The target is cytochrome c from Chitinophagia.

Target sequence: MQKAPFKLLSLFLTAFLFCSIQSNAQNMQKGKKIYETRCLACHQADGGGVPNMNAPLDGASNVVGNDIARLVRVIRNGYNERVALDGFYYSNAMTASPDLKDNELADLLTYIRNSWSNKASAINVAQVQAAKKKK

Starting nanobody (both chains are numbered sequentially): DVQLVESGGGVVQPGGSLRLSCVASGYASLLRNAGWYRQAPGKEREKVAHIYSSGNKIYADSAKGRFTISRDESKNTVYLQMNSLRPEDTAAYYCRAFDVSLGREYWGQGTLVTVSS

All structures and outcomes here are computed predictions, and none comes from an assay.

## Variant 1

Q: Binder Tyr52 in CDR2 lies against target Asp46, Gly48 and Asp58, hydrogen-bonding to the last, while binder Ser53 hydrogen-bonds to Asp46. Is Y52R/S53G predicted to strengthen or weaken binding?

A: Predicted to weaken it, so the starting design remains the template. No reliable binding arrangement emerges. Arginine could pair with an aspartate, but that may not repay the loss of a flat ring and a serine hydroxyl.

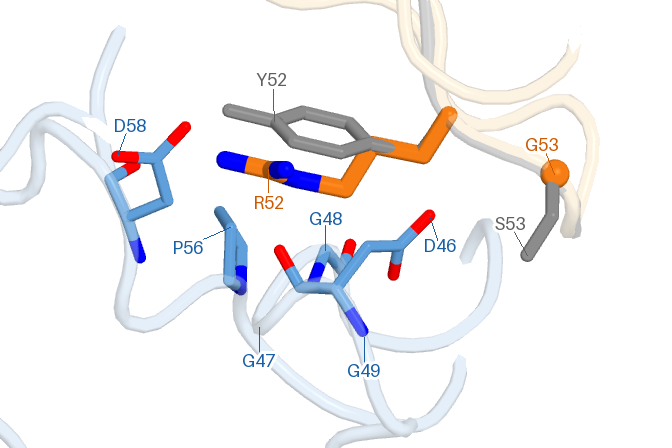
Y52R/S53G overlaid on the template's pose near Asp46, Gly48 and Asp58, with old side chains gray, new ones orange and target residues blue. These views use one predicted model apiece and draw its polar contacts as dashes; the text goes by what most predictions agree on, which may be fewer bonds.

## Variant 2

Q: Binder Asn33 in CDR1 rests against target Asp46, which Tyr52 also touches. Does N33Y/Y52N push affinity up or down?

A: Sharply down, by prediction, with no dependable placement. Tyrosine may crowd position 33, while asparagine may be too short to fill in for Tyr52.

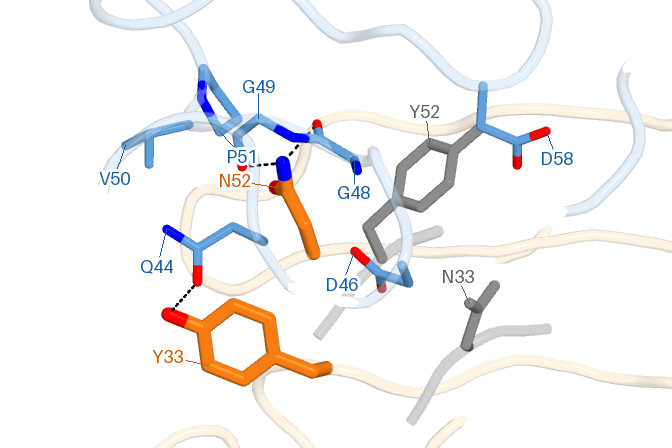
N33Y/Y52N near target Asp46, Gly48 and Asp58.

## Variant 3

Q: Binder Ser53 bonds to target Asp46, and binder Asn56 in CDR2 bonds to the target's Gly48 backbone while touching Val50 and Pro51. How does S53F/N56I compare with the template in affinity?

A: It is predicted to fall far short, and its pose is uncertain. Neither new side chain can hydrogen-bond, which probably leaves polar target groups without partners.

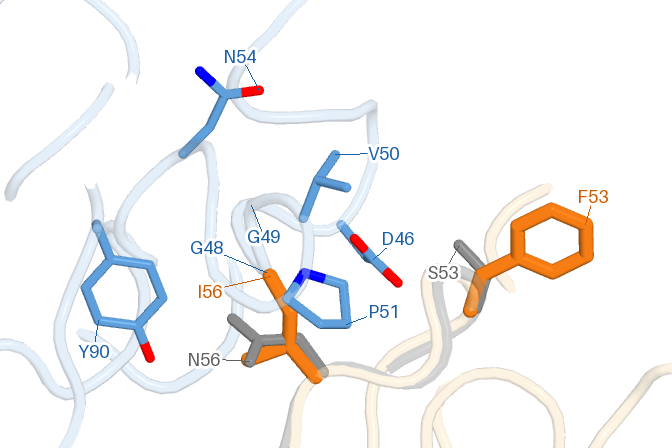
S53F/N56I overlaid on the template's pose near target Asp46, Gly48, Val50 and Pro51.

## Variant 4

Q: Binder Asn33 touches target Asp46, and binder Ile58 in CDR2 grazes target Pro56 and Asp58. If the template acquires N33Y/I58G, which way does binding move?

A: Steeply downward, the prediction says, with no trustworthy pose. Tyr33 is again a suspect, though glycine could also loosen the binder's strand.

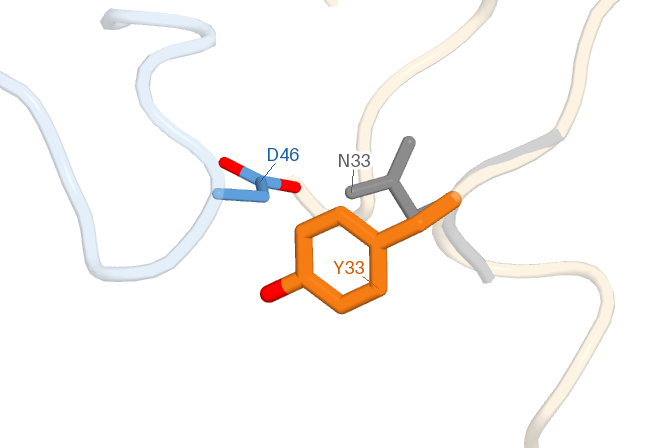
N33Y overlaid on the template's pose beside target Asp46.

## Variant 5

Q: In the binder's CDR3, Phe98 leans on target Trp116 and Gly103 has no steady contact. Is F98Y/G103Q predicted to strengthen or weaken binding?

A: Predicted to strengthen it, and this becomes the template. Tyr98 keeps a ring against Trp116, and Gln103 just reaches target Lys32. The added hydroxyl or the longer reach could be responsible.

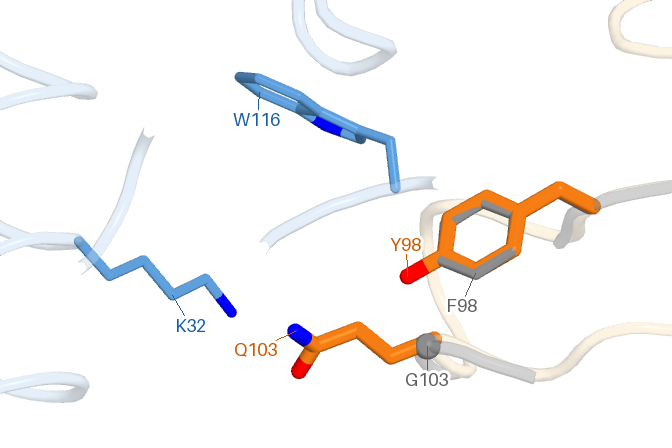
F98Y/G103Q with target Trp116 and Lys32.

## Variant 6

Q: In the binder's CDR2, Gly55 brushes target Pro51 and Lys57 brushes target Phe88. Does G55N/K57P push affinity up or down?

A: Far down in the model, which cannot settle on a pose. Such faint contacts explain little. Removing a flexible glycine and adding a rigid proline may distort the loop.

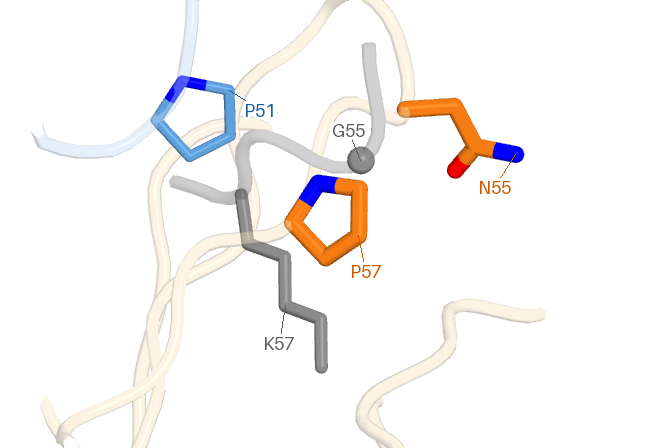
G55N/K57P near target Pro51.

## Variant 7

Q: Binder Tyr52 covers target Asp46, Gly48 and Asp58, and binder Tyr98 meets target Trp116. How does Y52N/Y98R compare with the template?

A: Its predicted affinity is much lower, and no convincing complex forms. Two rings disappear together, probably costing packing at both patches.

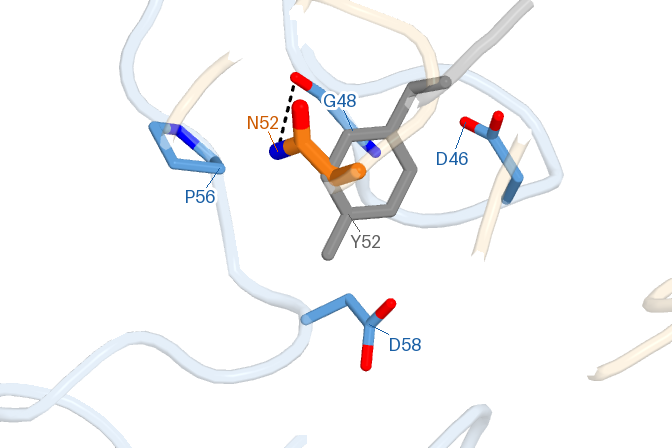
Y52N near target Asp46, Gly48 and Asp58.

## Variant 8

Q: Binder Asn33 sits against target Asp46, and binder Ile58 now rests on target Pro56. If the template acquires N33T/I58T, which way does binding move?

A: Upward, by prediction, and both swaps are kept. Thr33 adds a hydrogen bond to Asp46, while Thr58 preserves the Pro56 contact. A compact hydroxyl donor plausibly suits the carboxylate, although neither swap is tested alone.

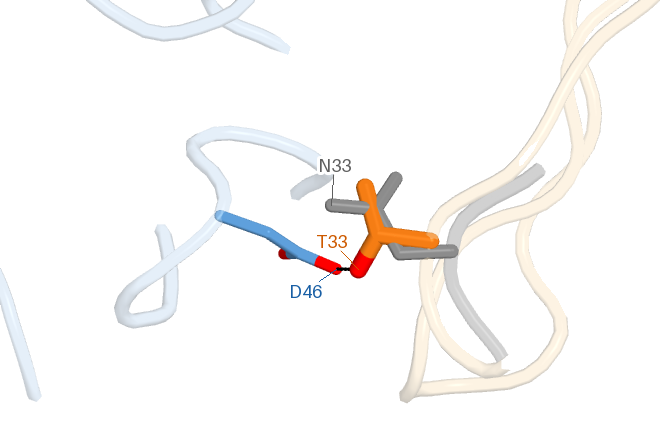
N33T beside target Asp46.

## Variant 9

Q: Neither binder Ser29 in CDR1 nor Leu102 in CDR3 steadily touches the target. Is S29F/L102S predicted to strengthen or weaken binding?

A: Predicted to strengthen it, giving a new template. Neither new residue makes steady contact, so any effect is presumably indirect. Binder His50 gains a hydrogen bond to target Asp58. The binder's framework Lys47 loses its bonds to target Asp58 and Ser117, and binder Arg96 stops touching Ser117.

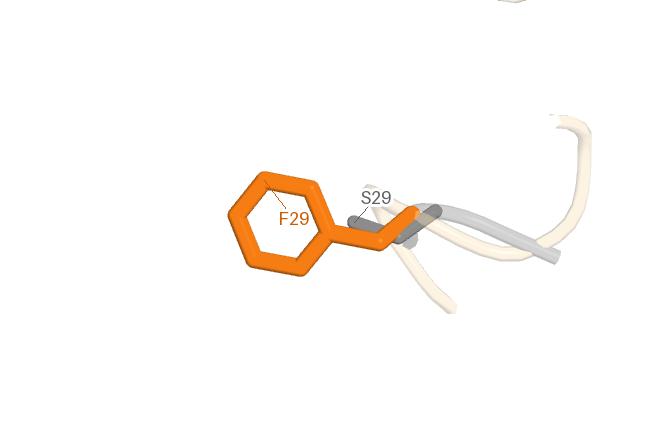
S29F, with no target residue close enough to draw.

## Variant 10

Q: Binder Tyr52 hydrogen-bonds to target Asp58, and binder Arg96 in CDR3 to the backbone of target Trp116. Does Y52N/R96T push affinity up or down?

A: A long way down, as modelled, leaving no credible pose. Both replacements are shorter and probably cannot reach the old partners.

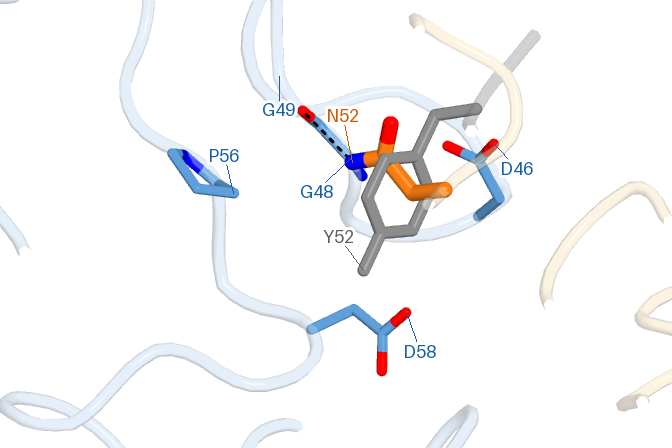
Y52N near target Asp46, Gly48, Pro56 and Asp58.

## Variant 11

Q: Binder Leu31 in CDR1 has no steady contact, and Tyr98 lies on target Trp116. How does L31I/Y98F compare with the template?

A: It falls short in predicted affinity. Ile31 stays clear of the target and Phe98 still meets Trp116, but binder Gln103 loses a hydrogen bond it has formed with target Lys32. Together with variant 5, this suggests a preference for tyrosine, though a second swap clouds both comparisons.

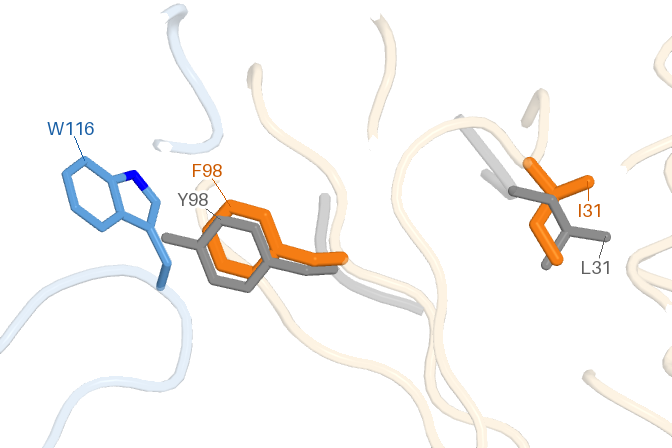
L31I/Y98F with target Trp116.

## Variant 12

Q: Binder Thr33 hydrogen-bonds to target Asp46, and binder Tyr52 to target Asp58. If the template acquires T33Y/Y52W, which way does binding move?

A: Strongly downward, the model indicates. Tyr33 reaches target Trp116 and bonds to Asp58 and the Ser117 backbone, while Trp52 keeps the Asp58 bond and adds target Pro56. However, position 33 no longer bonds to Asp46, binder His50 releases Asp58, and binder Ser54 and Asn56 leave target Val50. The larger rings seem to gain contacts at their neighbours' expense.

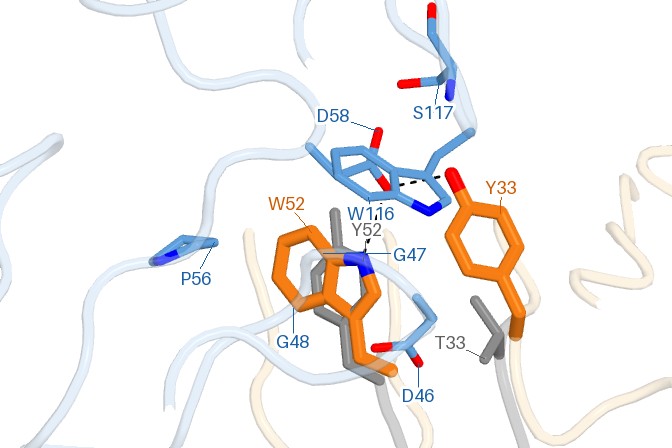
T33Y/Y52W among target Asp46, Pro56, Asp58, Trp116 and Ser117.

## Variant 13

Q: Binder Thr33 bonds to target Asp46, and binder Gly55 skims target Pro51. Is T33R/G55S predicted to strengthen or weaken binding?

A: Predicted to weaken it greatly, with no reliable placement. Arginine complements the aspartate's charge but may be too long here, and the CDR2 turn may need its glycine.

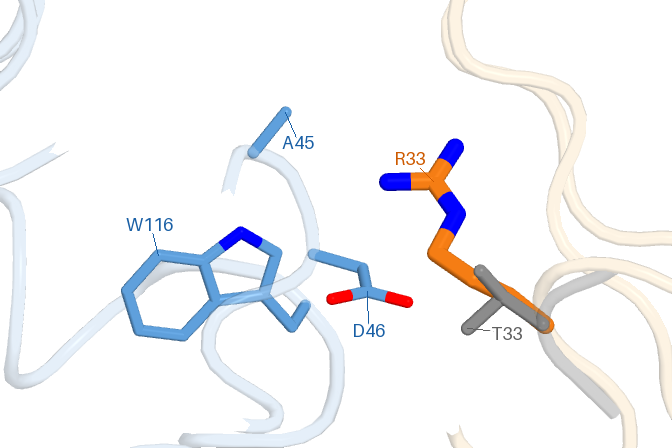
T33R overlaid on the template's pose near target Ala45, Asp46 and Trp116.

## Variant 14

Q: Binder Thr33 and Tyr52 both touch target Asp46, with Tyr52 extending to Gly48 and Asp58. Does T33I/Y52R push affinity up or down?

A: Well down, by prediction. Ile33 touches Asp46 and Trp116 but lacks a hydroxyl. Arg52 forms a salt bridge with target Asp58, and binder Glu105 forms one with target Lys119. Yet the binder shifts, and its Ser54 and Asn56 lose their bonds to the target's Gly49 and Gly48 backbone. The new charge pairs apparently cannot compensate.

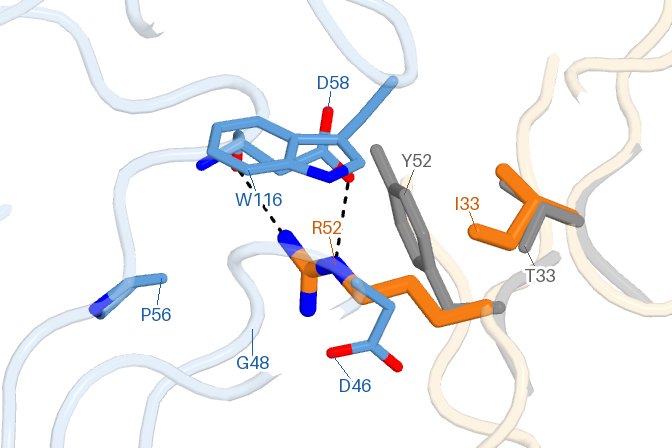
T33I/Y52R near target Asp46, Asp58 and Trp116, with the old binder overlaid on the new pose.

## Variant 15

Q: Binder Asn56 touches target Val50 and Pro51 and now bonds to both the Gly48 backbone and Tyr90, while binder Tyr59 in CDR2 rests on target Phe88. How does N56I/Y59T compare with the template?

A: Its computed affinity is far lower. Ile56 retains only Pro51, and Thr59 has no steady contact. The binder moves, breaking hydrogen bonds from its Thr33, His50 and Ser54. The amide and ring probably help hold CDR2 in place.

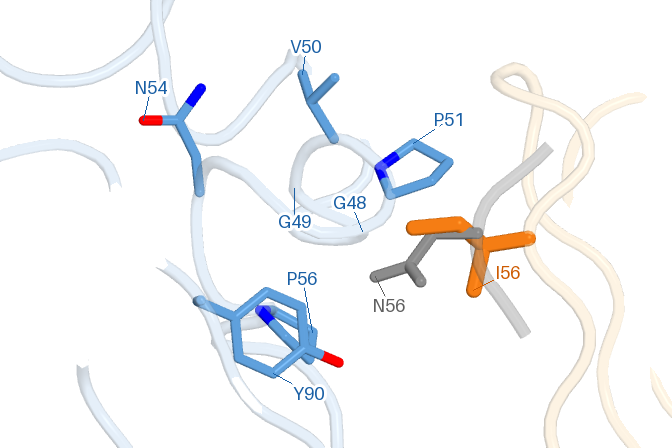
N56I near target Gly48, Val50, Pro51 and Tyr90.

## Variant 16

Q: Binder Arg32 in CDR1 grazes target Asp46, and His50 in CDR2 bonds to target Asp58. If the template acquires R32K/H50Y, which way does binding move?

A: Downward, the prediction says. Lys32 of the binder has no steady contact, and Tyr50 only skims Asp58, perhaps being too long to bond as histidine does. Binder Lys47 regains its Asp58 salt bridge, seemingly an insufficient substitute.

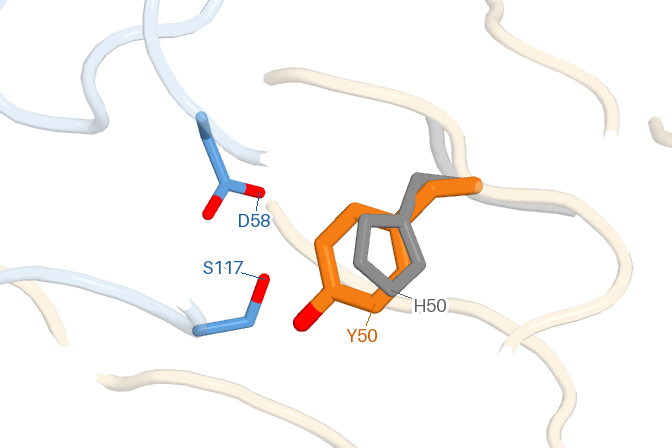
H50Y near target Asp58 and Ser117.

## Variant 17

Q: Binder Arg96 bonds to the backbone of target Trp116, and binder Tyr98 lies against the same residue. Is R96K/Y98N predicted to strengthen or weaken binding?

A: Predicted to weaken it greatly. Neither replacement holds a contact, and the binder's His50 and Gln103 lose their hydrogen bonds, although Lys47 again pairs with target Asp58. Keeping a positive charge appears insufficient without arginine's shape, the neighbouring ring, or both.

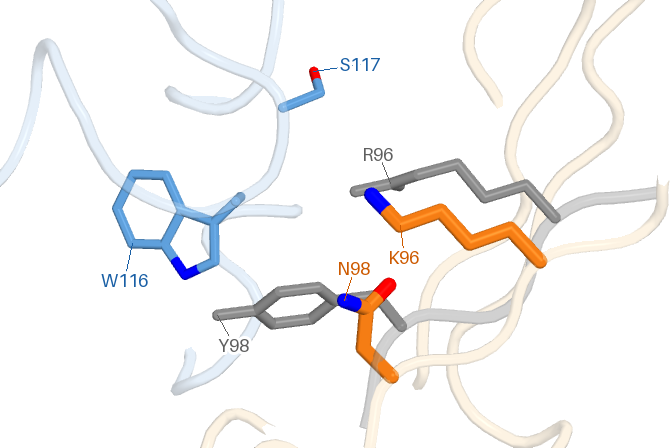
R96K/Y98N near target Trp116 and Ser117.

## What the predictions favor

The best design is variant 9, which accumulates F98Y/G103Q, N33T/I58T and S29F/L102S. It has a confidently modelled interface and is predicted to bind far better than the start.

Final sequence: DVQLVESGGGVVQPGGSLRLSCVASGYAFLLRTAGWYRQAPGKEREKVAHIYSSGNKTYADSAKGRFTISRDESKNTVYLQMNSLRPEDTAAYYCRAYDVSSQREYWGQGTLVTVSS

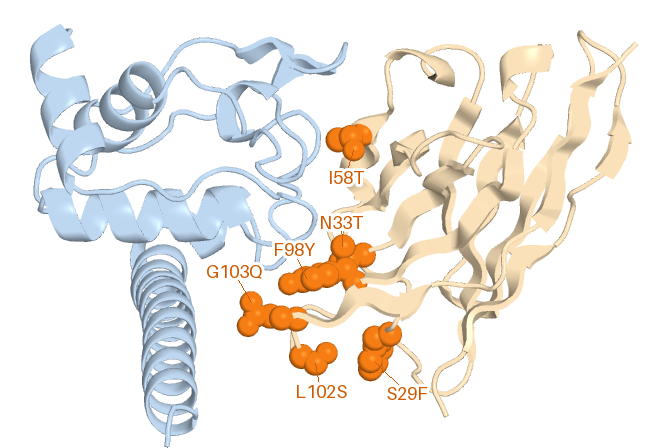
The final complex, with the target pale blue, the binder pale orange and changed side chains as orange spheres.

The predictions favor compact hydrogen-bond donors around the target's loop aspartates: binder Thr33 and Ser53 for Asp46, and His50 for Asp58, with the Tyr52 ring spanning both. Binder Ser54 and Asn56 supply small polar side chains for the target's Gly49 and Gly48 backbone, and Gly55 may preserve their turn.

Target Trp116 appears to want an aromatic ring at binder position 98, tentatively tyrosine, and arginine at 96 for its backbone. Around this core, binder Tyr59 meets target Phe88, Thr58 meets Pro56, Val100 meets Ala45 and Asp46, Gln103 bonds to Lys32, and framework Lys64 pairs with Asp86.

Because every swap comes paired, these preferences are inferences. The predictions argue against bulky side chains at binder position 33, replacing Tyr52, hydrophobic residues at 53 and 56, disturbing the CDR2 turn, and removing the ring at 98. Extra contacts and salt bridges bring no predicted gain here when they displace the existing hydrogen bonds.